# Side-chain substitutions in a minibinder against N-formylmaleamate deformylase

The chosen site on N-formylmaleamate deformylase from Bacillales posed a mixed chemical problem: a binder had to cover aromatic and aliphatic surfaces while accommodating the charged groups beside them. The starting design was a three-helix minibinder of 71 residues. All structures and outcomes described here were computed, and binding was never measured.

Target sequence: MYWTDRWAEANGVKLHYMETAIFDDMMTPLVYVPGALNQAEQATELLGYFEDRRRISMSLRGRGKSEAPHSGYAFKDHVADIEAVVGRSGVKEYCLLAYSMGVPYAIDFAAENPHLKGMILCDYPAKYPSIPEQWVNRVRASGFVPQENSHVPNAIQQESVSLSLEEQLAKIDIPVLVIRGEKEGSLLKESDVEFFQKHLKDVRIMTVKDAGHELWEPDKENFIRLIAGFLKWLDKKEKFLG

Starting binder sequence: SLSPAERVESLSSELPDVVKYLAGSGISMDALGKVSSELIKALAELEAAGGDEEAQAKARRLIEIIQAINR

Initially, binder helix 1 lay against target F144, and helix 2 ran past target E214, W216 and E217. Helix 3 followed target R138 and S142, bringing the C-terminus to target S100. Each mutant was made from, and compared with, the current lead, at first the starting design.

## D30W/G33N

D30W/G33N was expected to be a weaker binder and was set aside. In helix 2, D30 had formed a salt bridge with target K220 while lying near acidic E45 and E217. W30 instead packed against target E45, W216 and K220 and hydrogen-bonded to E45. N33 pressed on target E214, W216 and E217, which glycine had only grazed, and hydrogen-bonded to W216. The lost salt bridge or crowding may have outweighed these gains.

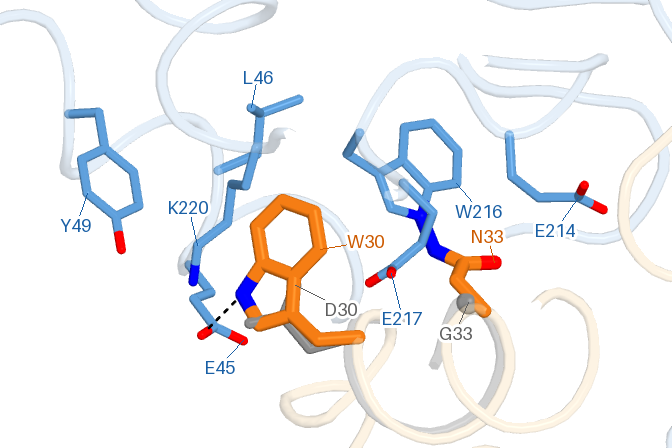
D30W/G33N near target E45, E214, W216, E217 and K220, with old side chains gray, new ones orange and target residues blue. Throughout, dashed lines are the polar contacts of just the one model drawn; a bond that most other predictions lack is treated as absent in the text.

## V19Y/K34N

A weaker binder was also predicted for V19Y/K34N. V19 in helix 1 had rested on target F144, and K34 in helix 2 on target E217. The mutant could not be placed reliably, so excess bulk at position 19 and the loss of positive charge at 34 remained only possible explanations.

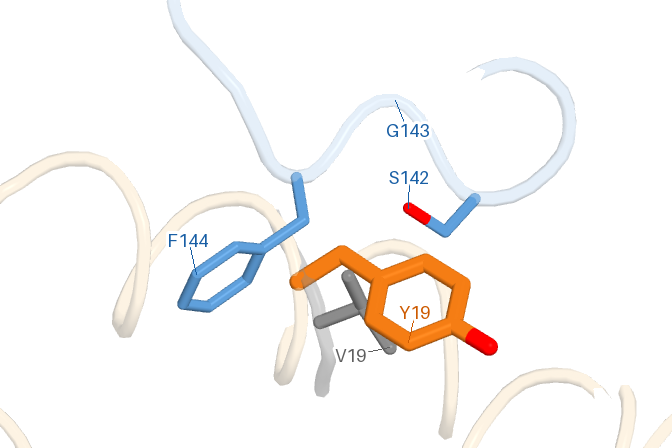
V19Y beside target S142, G143 and F144.

## L22Y/S36K

L22Y/S36K was expected to bind more strongly and became the current lead. In helix 1, L22 had scarcely reached target Q42 and F144. Y22 packed against both, with a hydrogen bond to target N38 and a backbone hydrogen bond with Q42. In helix 2, K36 replaced serine's hydrogen bond to target E214 with packing and a salt bridge. Binder M29 also gained a backbone hydrogen bond with target E45. The hydroxyl-bearing ring, the complementary charge or both could have helped.

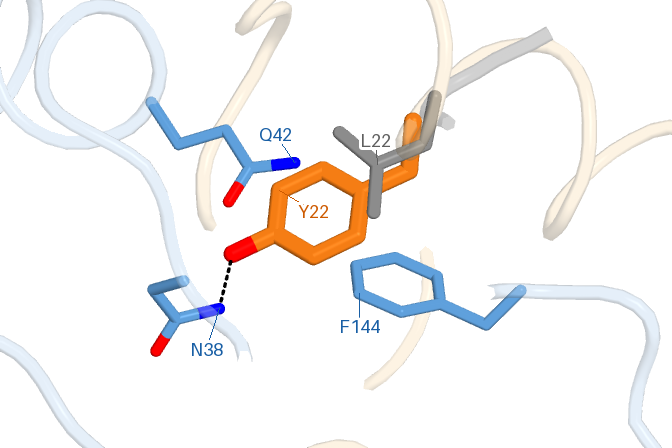
L22Y with target N38, Q42 and F144.

## V19L/I27D

Predicted binding weakened with V19L/I27D, which was not kept. L19 retained valine's contact with target F144 and also reached S142. In the loop after helix 1, however, D27 put a carboxylate near target E45, which isoleucine had only brushed. Binder M29 lost its backbone hydrogen bond with E45 and its packing on target L46. Charge repulsion was a plausible cause, though untested alone.

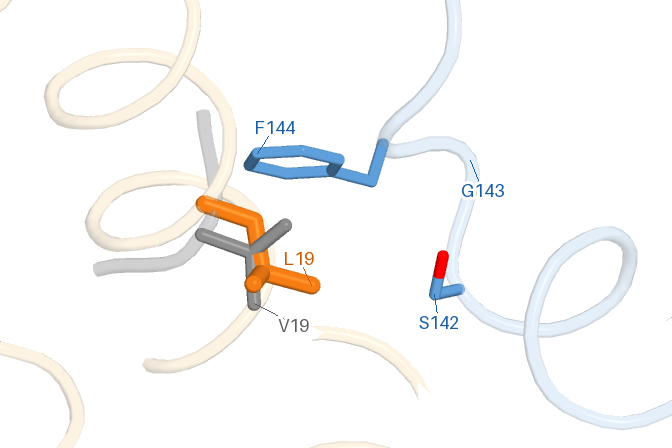
V19L next to target S142, G143 and F144.

## Y22L/A23G

The Y22L/A23G mutant was expected to be a weaker binder than the current lead. Both positions kept their backbone hydrogen bonds, but leucine gave up tyrosine's bond to target N38 and its packing on Q42 and F144, while glycine lost alanine's contact with F144. Binder S28 gained contacts with target E45 as binder M29 loosened its hold. Uncovering the F144 ring probably contributed.

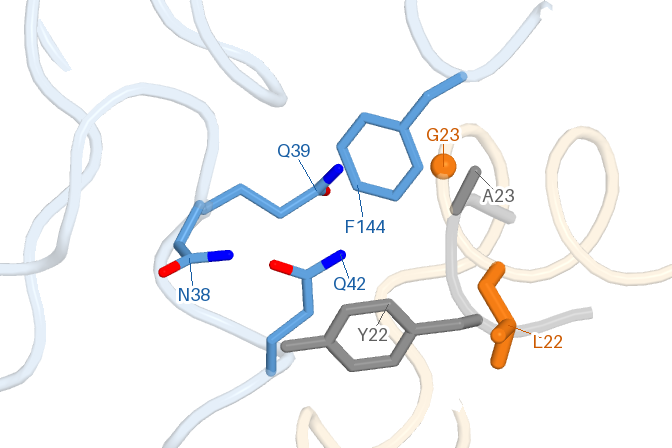
Y22L/A23G with target N38, Q39, Q42 and F144.

## A23Q/I69M

A23Q/I69M gave a much weaker predicted binder. A23 in helix 1 and I69 in helix 3 had both touched target F144, with I69 also against target S142. Longer, flexible side chains might have fitted poorly there, but no dependable arrangement of the complex emerged to show which substitution mattered.

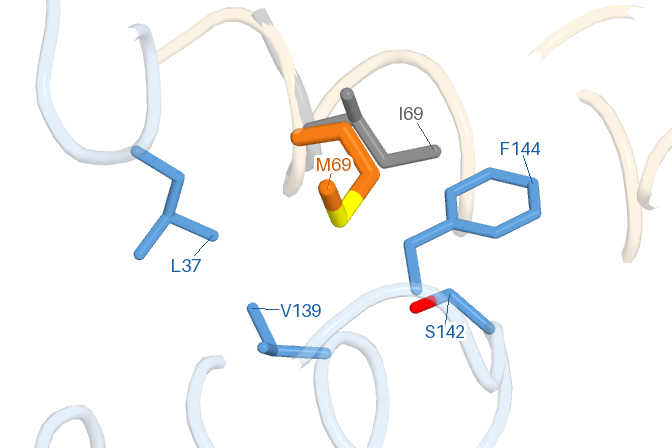
I69M among target L37, V139, S142 and F144.

## Y22L/N70F

Weaker binding was expected for Y22L/N70F, leaving the current lead in place. L22 packed on target Q42 and F144 this time, but again lacked the bond to N38. At the end of helix 3, F70 kept the backbone hydrogen bonds with target S100 and H213 and reached W216, yet lost asparagine's hydrogen bond to target E214. Binder M29 also lost contacts. The added nonpolar surface apparently did not repay these losses.

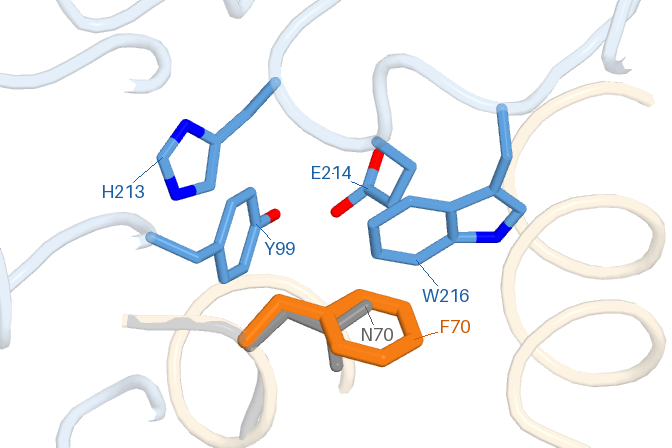
N70F beside target Y99, H213, E214 and W216.

## S37H/A68H

S37H/A68H was expected to be a far weaker binder. S37 in helix 2 had lain just within reach of target E217, while A68 in helix 3 had packed against target R138 and shared a backbone hydrogen bond with W135. An imidazole ring may have been too large at either position, although the modelled complex was too uncertain to confirm this.

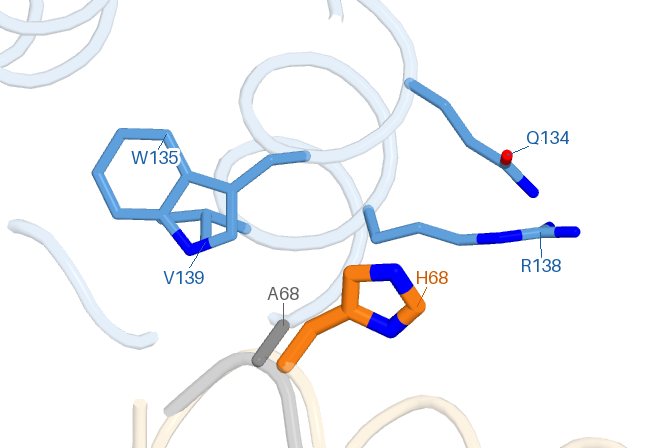
A68H near target Q134, W135, R138 and V139.

## A23G/I69V

With A23G/I69V, predicted binding became much weaker. G23 again lost contact with target F144, and V69 kept F144 but no longer reached target S142. Binder V19 gained a contact with target G143, while binder M29 lost its backbone hydrogen bond with target E45. Trimming both side chains probably loosened the packing around F144, though these modest changes did not fully explain so large an effect.

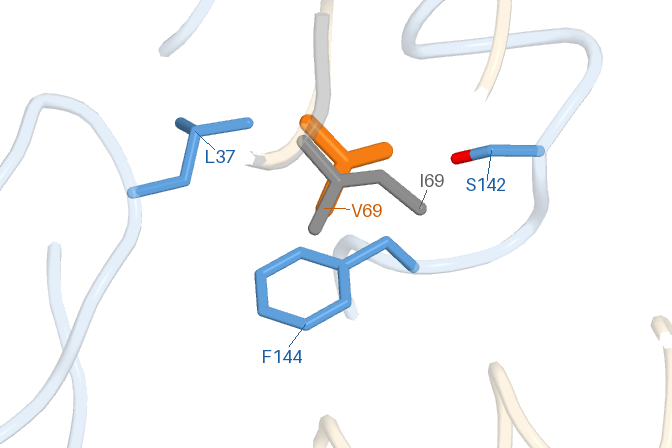
I69V with target L37, S142 and F144.

## K36E/I65V

A far weaker binder was expected from K36E/I65V. The first substitution reversed the charge of the lysine paired with target E214, and the second shortened a helix 3 side chain that had rested on target S142. Repulsion from E214 was a likely contributor, but this inference came from the current lead's contacts, since the mutant's placement was unreliable.

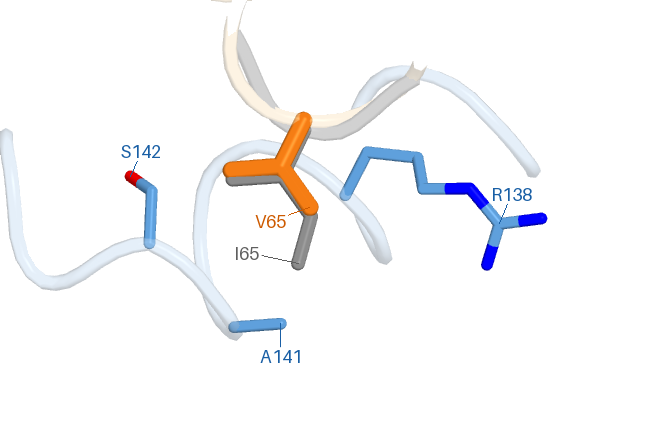
I65V near target R138, A141 and S142, with the mutant superimposed on the current lead's pose.

## M29I/E64M

M29I/E64M was expected to bind about as strongly as the current lead and was not adopted. In helix 2, I29 kept methionine's contacts with target W216 but lost those with E45, L46 and K220. In helix 3, M64 still lay against target R138, without glutamate's salt bridge. The lost interactions seemed dispensable, unless something not evident in the contacts compensated for them.

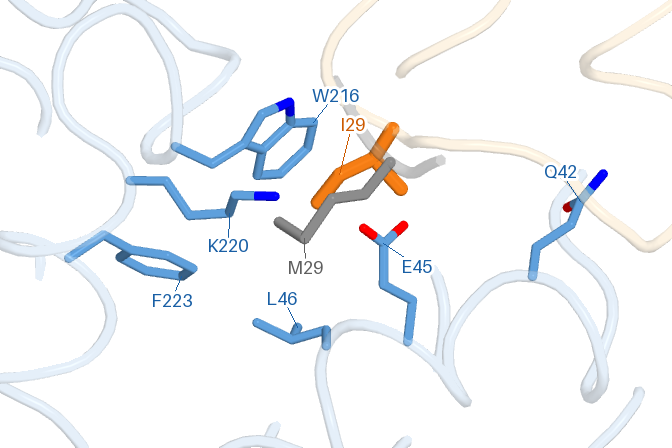
M29I among target Q42, E45, L46, W216 and K220.

## S28N/N70D

For S28N/N70D, the prediction was a much weaker binder. Loop residue S28 had made only marginal contact with target E45, whereas N70 had hydrogen-bonded to target E214. Aspartate replaces a hydrogen-bond-donating amide with a negative charge, which plausibly repelled that glutamate. No trustworthy complex was obtained, and a role for S28N could not be excluded.

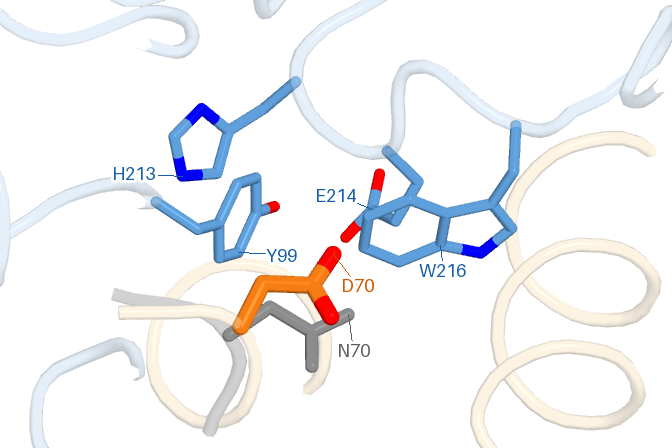
N70D near target Y99, H213, E214 and W216, with the mutant overlaid on the current lead's pose.

## D30L/R71I

Expected binding was essentially unchanged by D30L/R71I, and neither substitution was retained. L30 exchanged the salt bridge with target K220 for packing on E45, L46 and W216. At the C-terminus, I71 packed on target M101 and W135, whereas arginine had lain against L187. Binder M29 rearranged its contacts, and binder A23 slipped off target F144. The gains and losses may have cancelled.

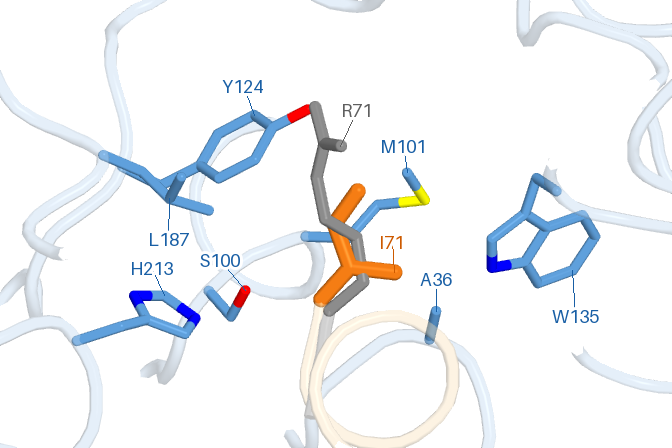
R71I with target A36, S100, M101, W135 and L187.

## A23R/R71F

A stronger binder was predicted for A23R/R71F, which became the current lead. R23 lost alanine's backbone hydrogen bond with target Q39, but extended over target F144 and P146 and hydrogen-bonded to the G143 backbone. F71 left target L187 and settled among target A36, M101, Y124, I131 and W135, keeping the backbone hydrogen bond with S100. This largely nonpolar pocket appeared well suited to a phenyl ring, although neither substitution was tested alone.

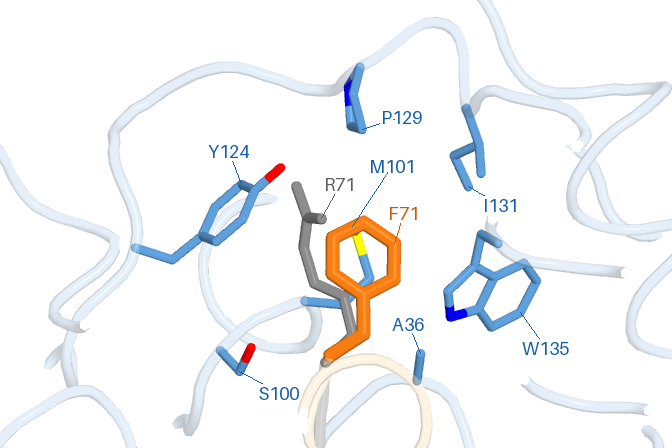
R71F among target A36, M101, Y124, I131 and W135.

## I27R/G33A

I27R/G33A was expected to be a stronger binder and was carried forward. Where I27 had skimmed target E45, R27 lay against target E41, bringing positive charge to an acidic surface. A33 turned glycine's glancing contacts into packing on target E214, W216 and E217. Binder S37 gained a hydrogen bond to E217, and binder D30 packed against target K220. Electrostatic attraction, a snug methyl group and alanine's preference for helices could each have contributed.

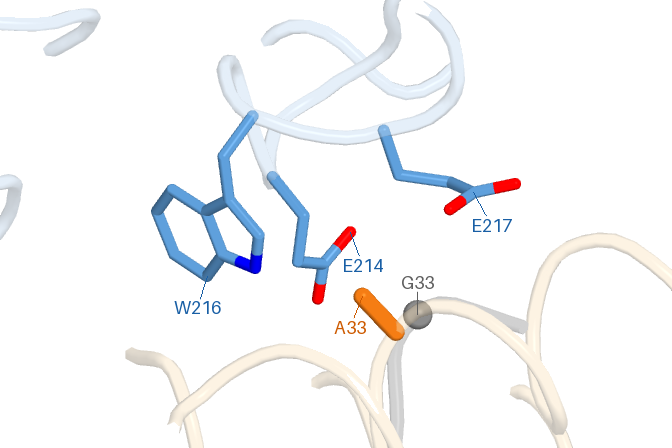
G33A beside target E214, W216 and E217.

## The combined design: L22Y/A23R/I27R/G33A/S36K/R71F

The best design carried these six substitutions. It was expected to be a far stronger binder than the starting design, and its interface was modelled with confidence.

Final binder sequence: SLSPAERVESLSSELPDVVKYYRGSGRSMDALAKVKSELIKALAELEAAGGDEEAQAKARRLIEIIQAINF

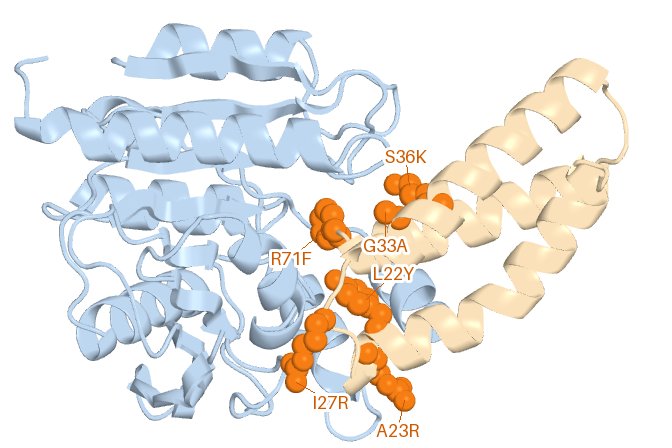
The final complex, with the target pale blue, the binder pale orange and side chains that differ from the start as orange spheres.

## What the predictions favored

Because substitutions came in pairs, preferences at single positions remained inferences. The predictions favored enclosing target F144 with binder V19, Y22, R23 and I69, with tyrosine and arginine adding hydrogen bonds at the edges. They also favored phenylalanine at binder position 71, in the pocket lined by target M101, Y124, I131 and W135.

Along the acidic surface, the preferred binder had positive side chains at 27 and 36, facing target E41 and E214, and a neutral amide at 70. Alanine suited the close approaches at binder positions 33 and 68, while 29 and 64 appeared more tolerant.

The predictions argued against new carboxylates at binder positions 27, 36 and 70, larger side chains at 19, 33 and 68, and glycine or glutamine at 23. They likewise disfavored returning Y22 to leucine or exchanging I69 for valine or methionine.